Mutations in an antibody Fv directed at TnpB

The target is the IS66 family insertion sequence element accessory protein TnpB from Burkholderiaceae, or possibly one domain of it.

Target sequence: MIAPPGGTRVWLAAGVTDMRRGMDGLAALVQSALGRDPFSGHIFLFRGRRGDLIKILWWSGDGMNLYAKRLERGRFVWPQADSGTVHLSAAQLSMLLEGIDWRHPERTWQPTHAA

Starting Fv, numbered sequentially along each chain: VH: EVQLVESGGGLIQPGGSLRLSCAASGLTLRNALLSWVRQAPGKGLEWVSVIHSSRFIYYADSVKGRFTISRDNSKNTLYLQMNSLRAEDTAVYYCARNYRDRDSWGQGTLVTVSS VL: DIQMTQSPSSLSASVGDRVTITCQASQDIYSDLNWYQQKPGKAPKLLIYDATKLQTGVPSRFSGSGSGTDFTFTISSLQPEDIATYYCQQTNTINRTFGQGTRLEIK

Nothing here is measured in the laboratory: the structures and the effect of each mutation are computed predictions.

The first mutant, light Asn92Phe, is a better predicted binder than the starting design. In CDR-L3, the asparagine only grazes target loop residues Arg36 and Asp37, whereas the phenylalanine lies against Arg36, and light Ile94 now reaches target Gln31. An arginine's long side chain offers a good surface for an aromatic ring, which probably explains the gain. This mutant becomes the running best.

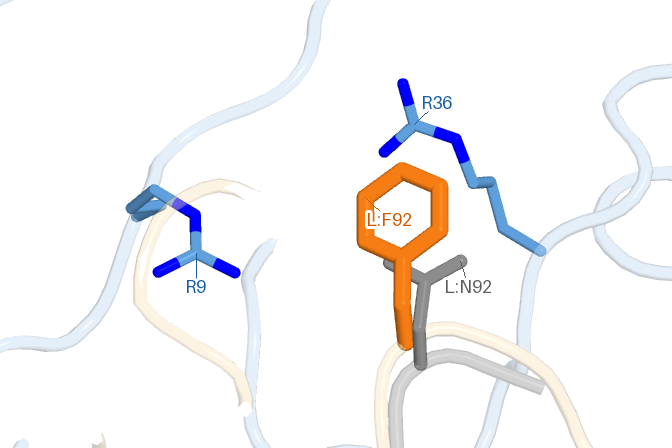
Light Asn92Phe near target Arg9 and Arg36, with the old side chain in gray, the new one in orange and target residues in blue. In every panel, a dashed line is a polar contact in that particular model; a bond that most other predictions lack is treated as absent in the text.

With heavy Tyr99Phe, predicted binding is essentially unchanged. This CDR-H3 ring rests on target Gly41, Trp59, Ser60 and Gly61 with or without its hydroxyl. The hydrogen bond to the target Trp59 backbone disappears, as does the contact of light Ile94 with target Gln31, so the ring seems to matter more than its polar tip. The running best keeps the tyrosine.

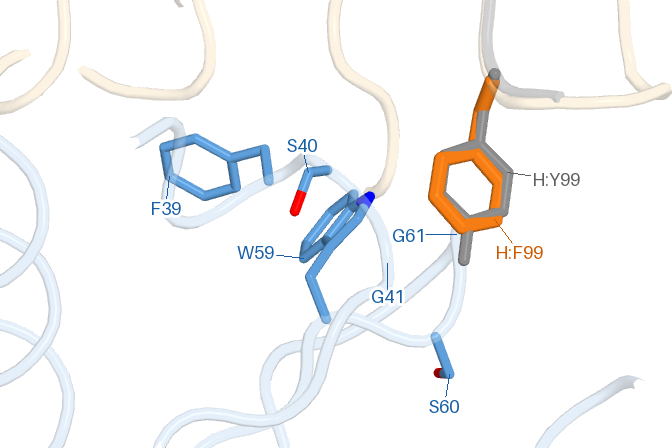
Heavy Tyr99Phe with target residues Phe39 to Gly41 and Trp59 to Gly61.

Heavy Leu33Phe/His52Tyr/Tyr58Gln/Tyr99Gln gives a poorer predicted binder and is not kept. Heavy position 33 in CDR-H1 comes away from target Phe39, and position 52 in CDR-H2 holds Phe39 but loses target Trp59. The glutamines at 58 and 99 only brush surfaces that the tyrosines covered. Heavy Phe56 picks up target Gln31 and Pro38, but the loss of cover over the target's aromatic residues likely outweighs this.

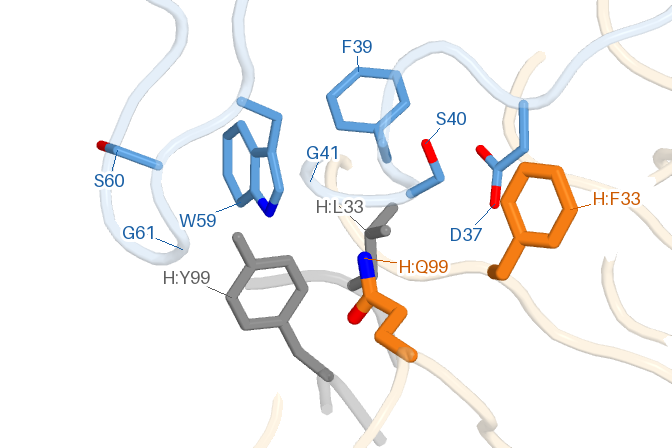
Heavy Tyr99Gln and Leu33Phe with target Asp37, Phe39 to Gly41 and Trp59 to Gly61.

Combining heavy Tyr99Trp with light Tyr30Phe/Asp32Trp is predicted to diminish binding sharply, and the running best stands. No reliable complex emerges, so only the old contacts offer clues. In CDR-L1, Tyr30 lies on target Arg9 and Trp11, while Asp32 forms a salt bridge with Arg9 and a hydrogen bond with target His42. Tryptophan at light 32 cannot pair with that charge, and at heavy 99 it may be too bulky, though these effects cannot be separated.

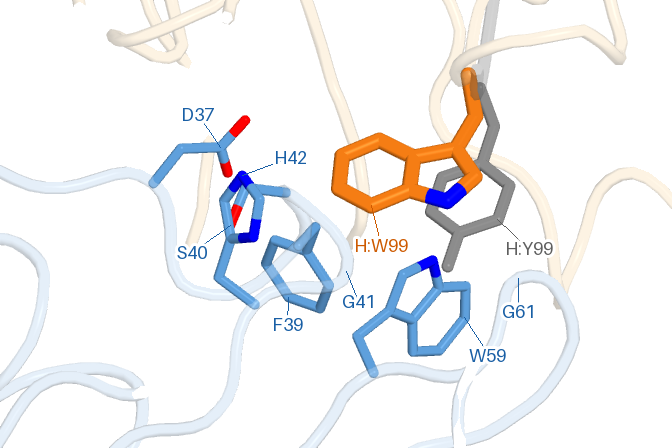
Heavy Tyr99Trp laid onto the earlier design's pose, with target Asp37, Phe39 to His42, Trp59 and Gly61.

Heavy Ser53Asn leaves predicted binding about where it was. Neither side chain at this CDR-H2 position makes lasting contact with the target, so exchanging one small polar residue for another has little to act on. The running best retains the serine.

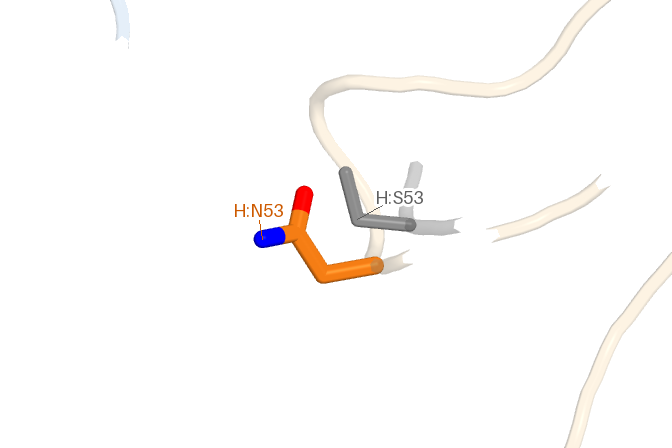
Heavy Ser53Asn, with no target residue close enough to be drawn.

For heavy Phe56Leu/Tyr58Phe/Tyr99Phe with light Ile94Leu, predicted binding is improved. In CDR-H2, Leu56 keeps target Ala27 and Phe39 and trades Ala28 for Asp24. Heavy Phe58 spreads across target Ala28, Gln31, Pro38 and Phe39, where the tyrosine met only Gln31. Light Leu94 adds target Phe39, and heavy Leu33 adds Trp59. Hydrogen bonds from heavy Arg100 to target Thr8 and from light Lys53 to the target Gly6 backbone are lost, along with that of heavy Tyr99.

Since Tyr99Phe alone was neutral, the benefit plausibly comes from the other mutations together, with the smaller leucine at heavy 56 perhaps letting Phe58 settle between the target's helix and loop. All four pass into the running best.

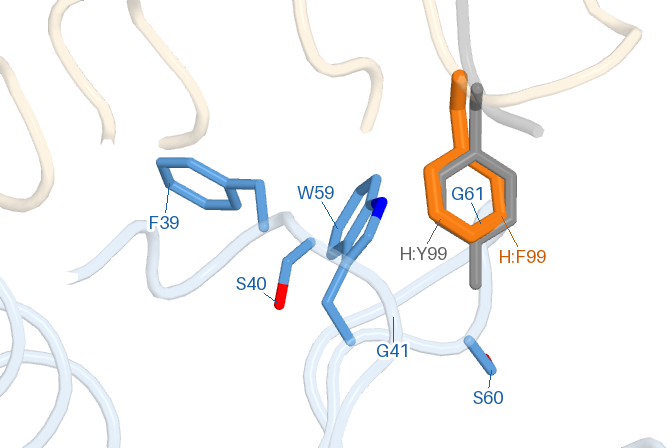
Heavy Tyr99Phe, one of this mutant's changes, with target Phe39 to Gly41 and Trp59 to Gly61.

Heavy Leu56Tyr with light Tyr30Met/Arg96Pro makes a far poorer predicted binder, which is discarded. The complex cannot be modelled with confidence. Proline at light 96 removes the salt bridge to target Asp37 and may distort CDR-L3, methionine takes the ring away from target Arg9 and Trp11, and a tyrosine at heavy 56 might crowd Phe58. Any of these could be responsible.

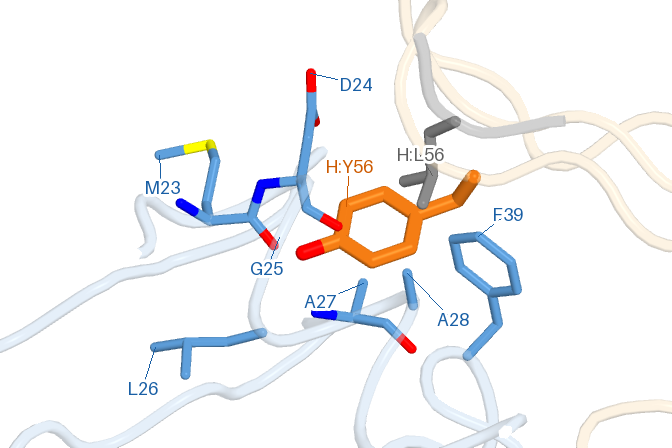
Heavy Leu56Tyr laid onto the earlier design's pose, with target Met23 to Ala28 and Phe39.

Heavy Leu33Phe/Arg55Tyr/Leu56Tyr with light Arg96Gln is predicted to diminish binding greatly, leaving the running best in place. Again there is no dependable pose. The mutant gives up the salt bridges from heavy Arg55 in CDR-H2 to target Asp24 and from light Arg96 to target Asp37, and it replaces the leucines on target Phe39 with larger rings. Unpaired acids and crowding are both plausible causes.

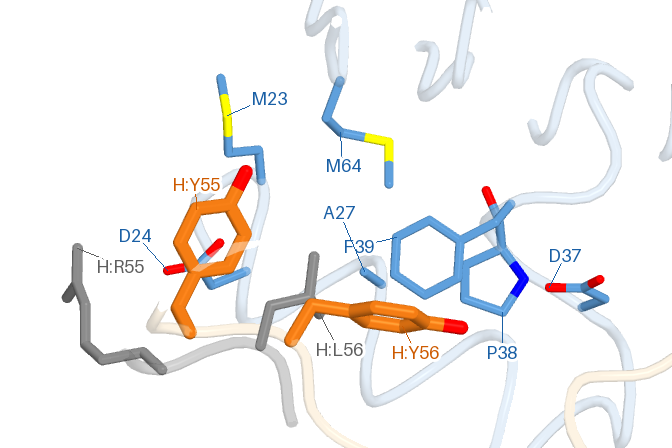
Heavy Leu56Tyr and Arg55Tyr laid onto the earlier design's pose, with target Met23, Asp24, Ala27, Asp37 to Phe39 and Met64.

With heavy Leu33Met/Phe99Leu and light Tyr30Trp/Leu94Phe, predicted binding is severely reduced, and none of the mutations is retained. No trustworthy structure shows why. The charged residues remain and the replacements are all hydrophobic, but they reshape the surfaces facing target Phe39, Trp59 and Trp11. This suggests that the interface needs particular shapes as well as nonpolar character.

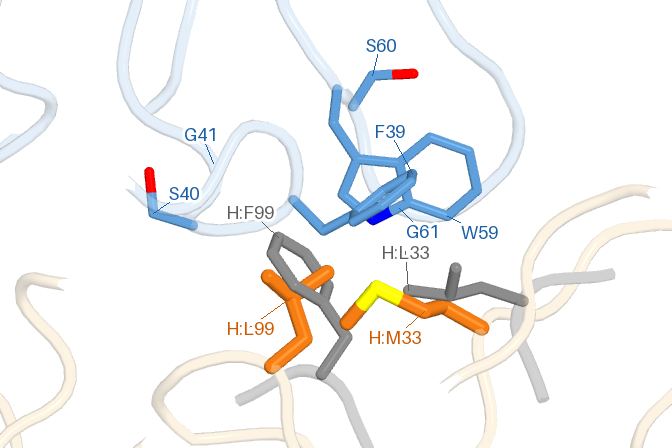
Heavy Phe99Leu and Leu33Met with target Phe39 to Gly41 and Trp59 to Gly61.

The mutant heavy His52Tyr/Arg55Tyr/Phe99Leu with light Asp32Gln is a poorer predicted binder, so the running best is unaltered. Heavy Tyr55 still touches target Asp24 but cannot form a salt bridge, and light Gln32 merely rests against target His42, without the aspartate's polar links to Arg9 and His42. Heavy Leu99 meets target Phe39 and Trp59 but leaves Gly41, Ser60 and Gly61, an exposed stretch of backbone probably better suited to a flat ring. Heavy Tyr52 and Leu33 lose target Trp59, and heavy Phe58 loses Ala28 and Pro38.

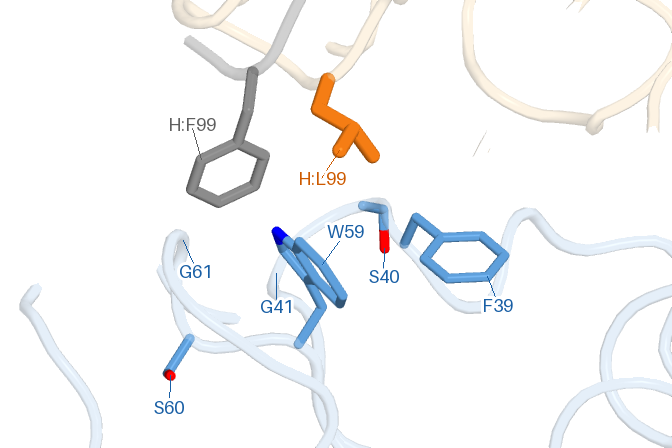
Heavy Phe99Leu with target Phe39 to Gly41 and Trp59 to Gly61.

Predicted binding is reduced by heavy Asn31Asp/Arg55Phe/Phe58Ile with light Ile29Asn, and the mutant is set aside. Heavy 31 and light 29, in the first CDR of each chain, hardly touch the target before or after. Heavy Phe55 lies along target Asp24, Ala27 and Ala28 at the price of the salt bridge, while heavy Ile58 only skims Gln31 and gives up Ala28, Pro38 and Phe39. These losses are the likeliest cause, and a new hydrogen bond from light Ser31 to target Arg9 does not offset them.

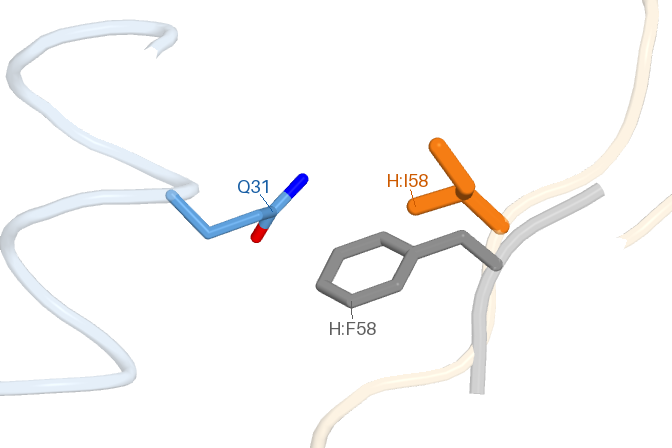
Heavy Phe58Ile near target Gln31, with the old binder laid onto the new pose.

Heavy Leu29Phe/Ser53Asn with light Asn95Pro is predicted to boost binding and becomes the running best. The mutated residues themselves do little at the interface: heavy Phe29 in CDR-H1 has no persistent contact, heavy Asn53 grazes target Asp24 as the serine did, and light Pro95 just reaches target Gln31. Nearby in CDR-L3, however, light Phe92 and Leu94 gain backbone hydrogen bonds with target Arg36 and Gln31 respectively, and light Thr93 settles on target Gly35. Proline restricts the backbone and may hold the loop in a shape that fits, although no mutant tests it alone.

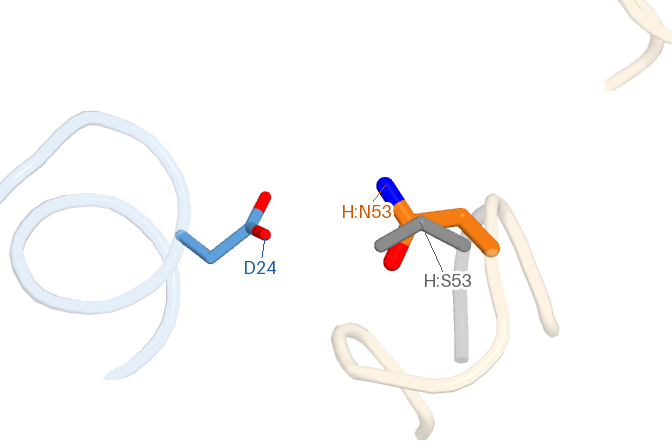
Heavy Ser53Asn beside target Asp24.

Heavy Arg55Gly/Phe58Leu with light Tyr30Glu/Leu94Pro yields a much poorer predicted binder and is dropped. Its pose is too uncertain to interpret, but the mutations remove the partner of target Asp24 and the rings on target Phe39 and Trp11. Light Leu94 also makes backbone hydrogen bonds with target Gln31 and Gly35, which proline, lacking an amide hydrogen, could disrupt.

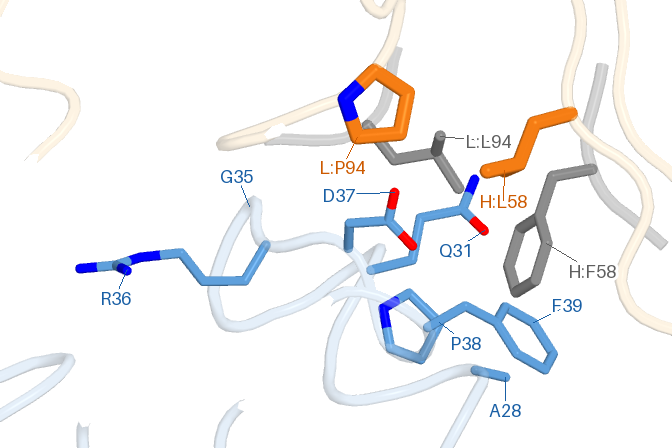
Light Leu94Pro and heavy Phe58Leu with target Ala28, Gln31 and Gly35 to Phe39.

The single mutation heavy Arg102Leu is predicted to diminish binding. In the running best, this CDR-H3 arginine lies on target Gly61 and forms a salt bridge with Asp62, whereas the leucine makes no sustained contact. Heavy Phe99 also slips off target Gly41, Trp59 and Ser60, although light Ser31 gains a hydrogen bond to target Arg9. The arginine thus appears to anchor the loop and help seat the ring, and it stays.

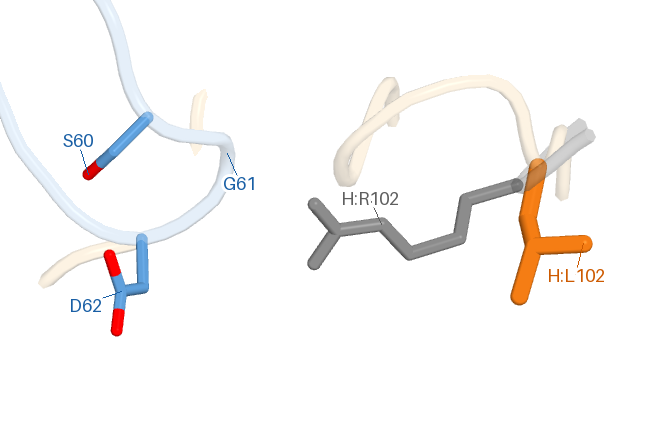
Heavy Arg102Leu with target Ser60, Gly61 and Asp62.

With light Phe92Gln/Leu94Ile/Pro95Lys, predicted binding is reduced. Light Gln92 makes a backbone hydrogen bond with target Asp37 but loses the phenylalanine's hold on Trp11 and Arg36. Light Ile94 keeps target Gln31 and Asp37 and adds Phe39, yet lacks the leucine's backbone hydrogen bonds, and light Lys95 finds no partner. Heavy Leu56 gains target Ala28, while heavy Phe58 loses Ala28, Pro38 and Phe39, suggesting that CDR-L3 also influences how the heavy chain sits. The mutations are not adopted.

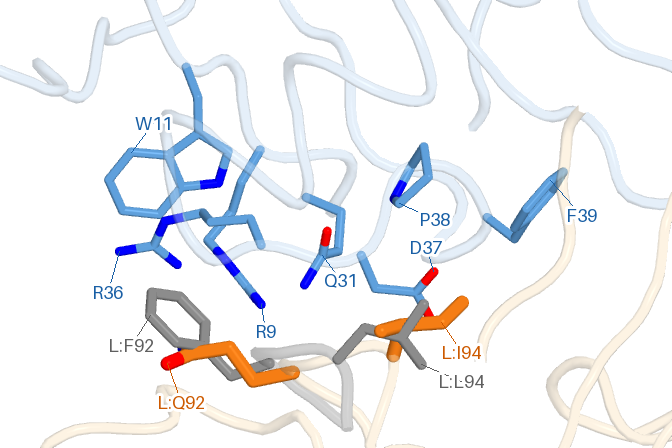
Light Leu94Ile and Phe92Gln with target Arg9, Trp11, Gln31 and Arg36 to Phe39.

The best design overall carries heavy Leu29Phe/Ser53Asn/Phe56Leu/Tyr58Phe/Tyr99Phe and light Asn92Phe/Ile94Leu/Asn95Pro. It is a far better predicted binder than the starting Fv, and its interface is modelled with confidence.

Its sequence is: VH: EVQLVESGGGLIQPGGSLRLSCAASGLTFRNALLSWVRQAPGKGLEWVSVIHNSRLIFYADSVKGRFTISRDNSKNTLYLQMNSLRAEDTAVYYCARNFRDRDSWGQGTLVTVSS VL: DIQMTQSPSSLSASVGDRVTITCQASQDIYSDLNWYQQKPGKAPKLLIYDATKLQTGVPSRFSGSGSGTDFTFTISSLQPEDIATYYCQQTFTLPRTFGQGTRLEIK

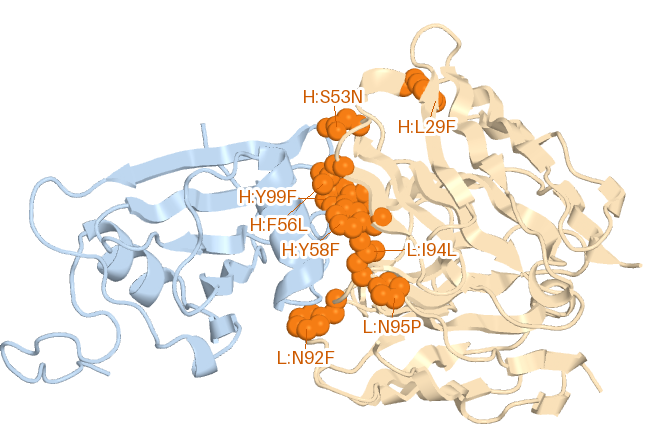
The whole final complex, with the target in pale blue, the binder in pale orange and side chains that differ from the start as orange spheres.

Against this target, the predictions favor closely fitted, largely nonpolar cover over target Phe39 and Trp59, supplied by heavy Leu33, His52, Leu56 and Phe58. They favor phenylalanine or tyrosine at heavy 99, against target Gly41 and Trp59 to Gly61, and rings at light 30 and 92, over target Arg9, Trp11 and Arg36. Light Leu94 and Pro95 accompany a CDR-L3 whose backbone hydrogen bonds to the target. Around this core, the favored design matches charges, with arginines at heavy 55, heavy 102 and light 96 facing target Asp24, Asp62 and Asp37, and aspartate at light 32 facing target Arg9.

The predictions disfavor removing those charges, replacing the rings with aliphatic or polar side chains, putting larger aromatics at heavy 33, 52 or 56, and placing proline at light 94 or 96. Of these preferences, the ones for light Phe92 and heavy Arg102 and the tolerance of either ring at heavy 99 rest on single mutations; the others are inferred from mutations made together.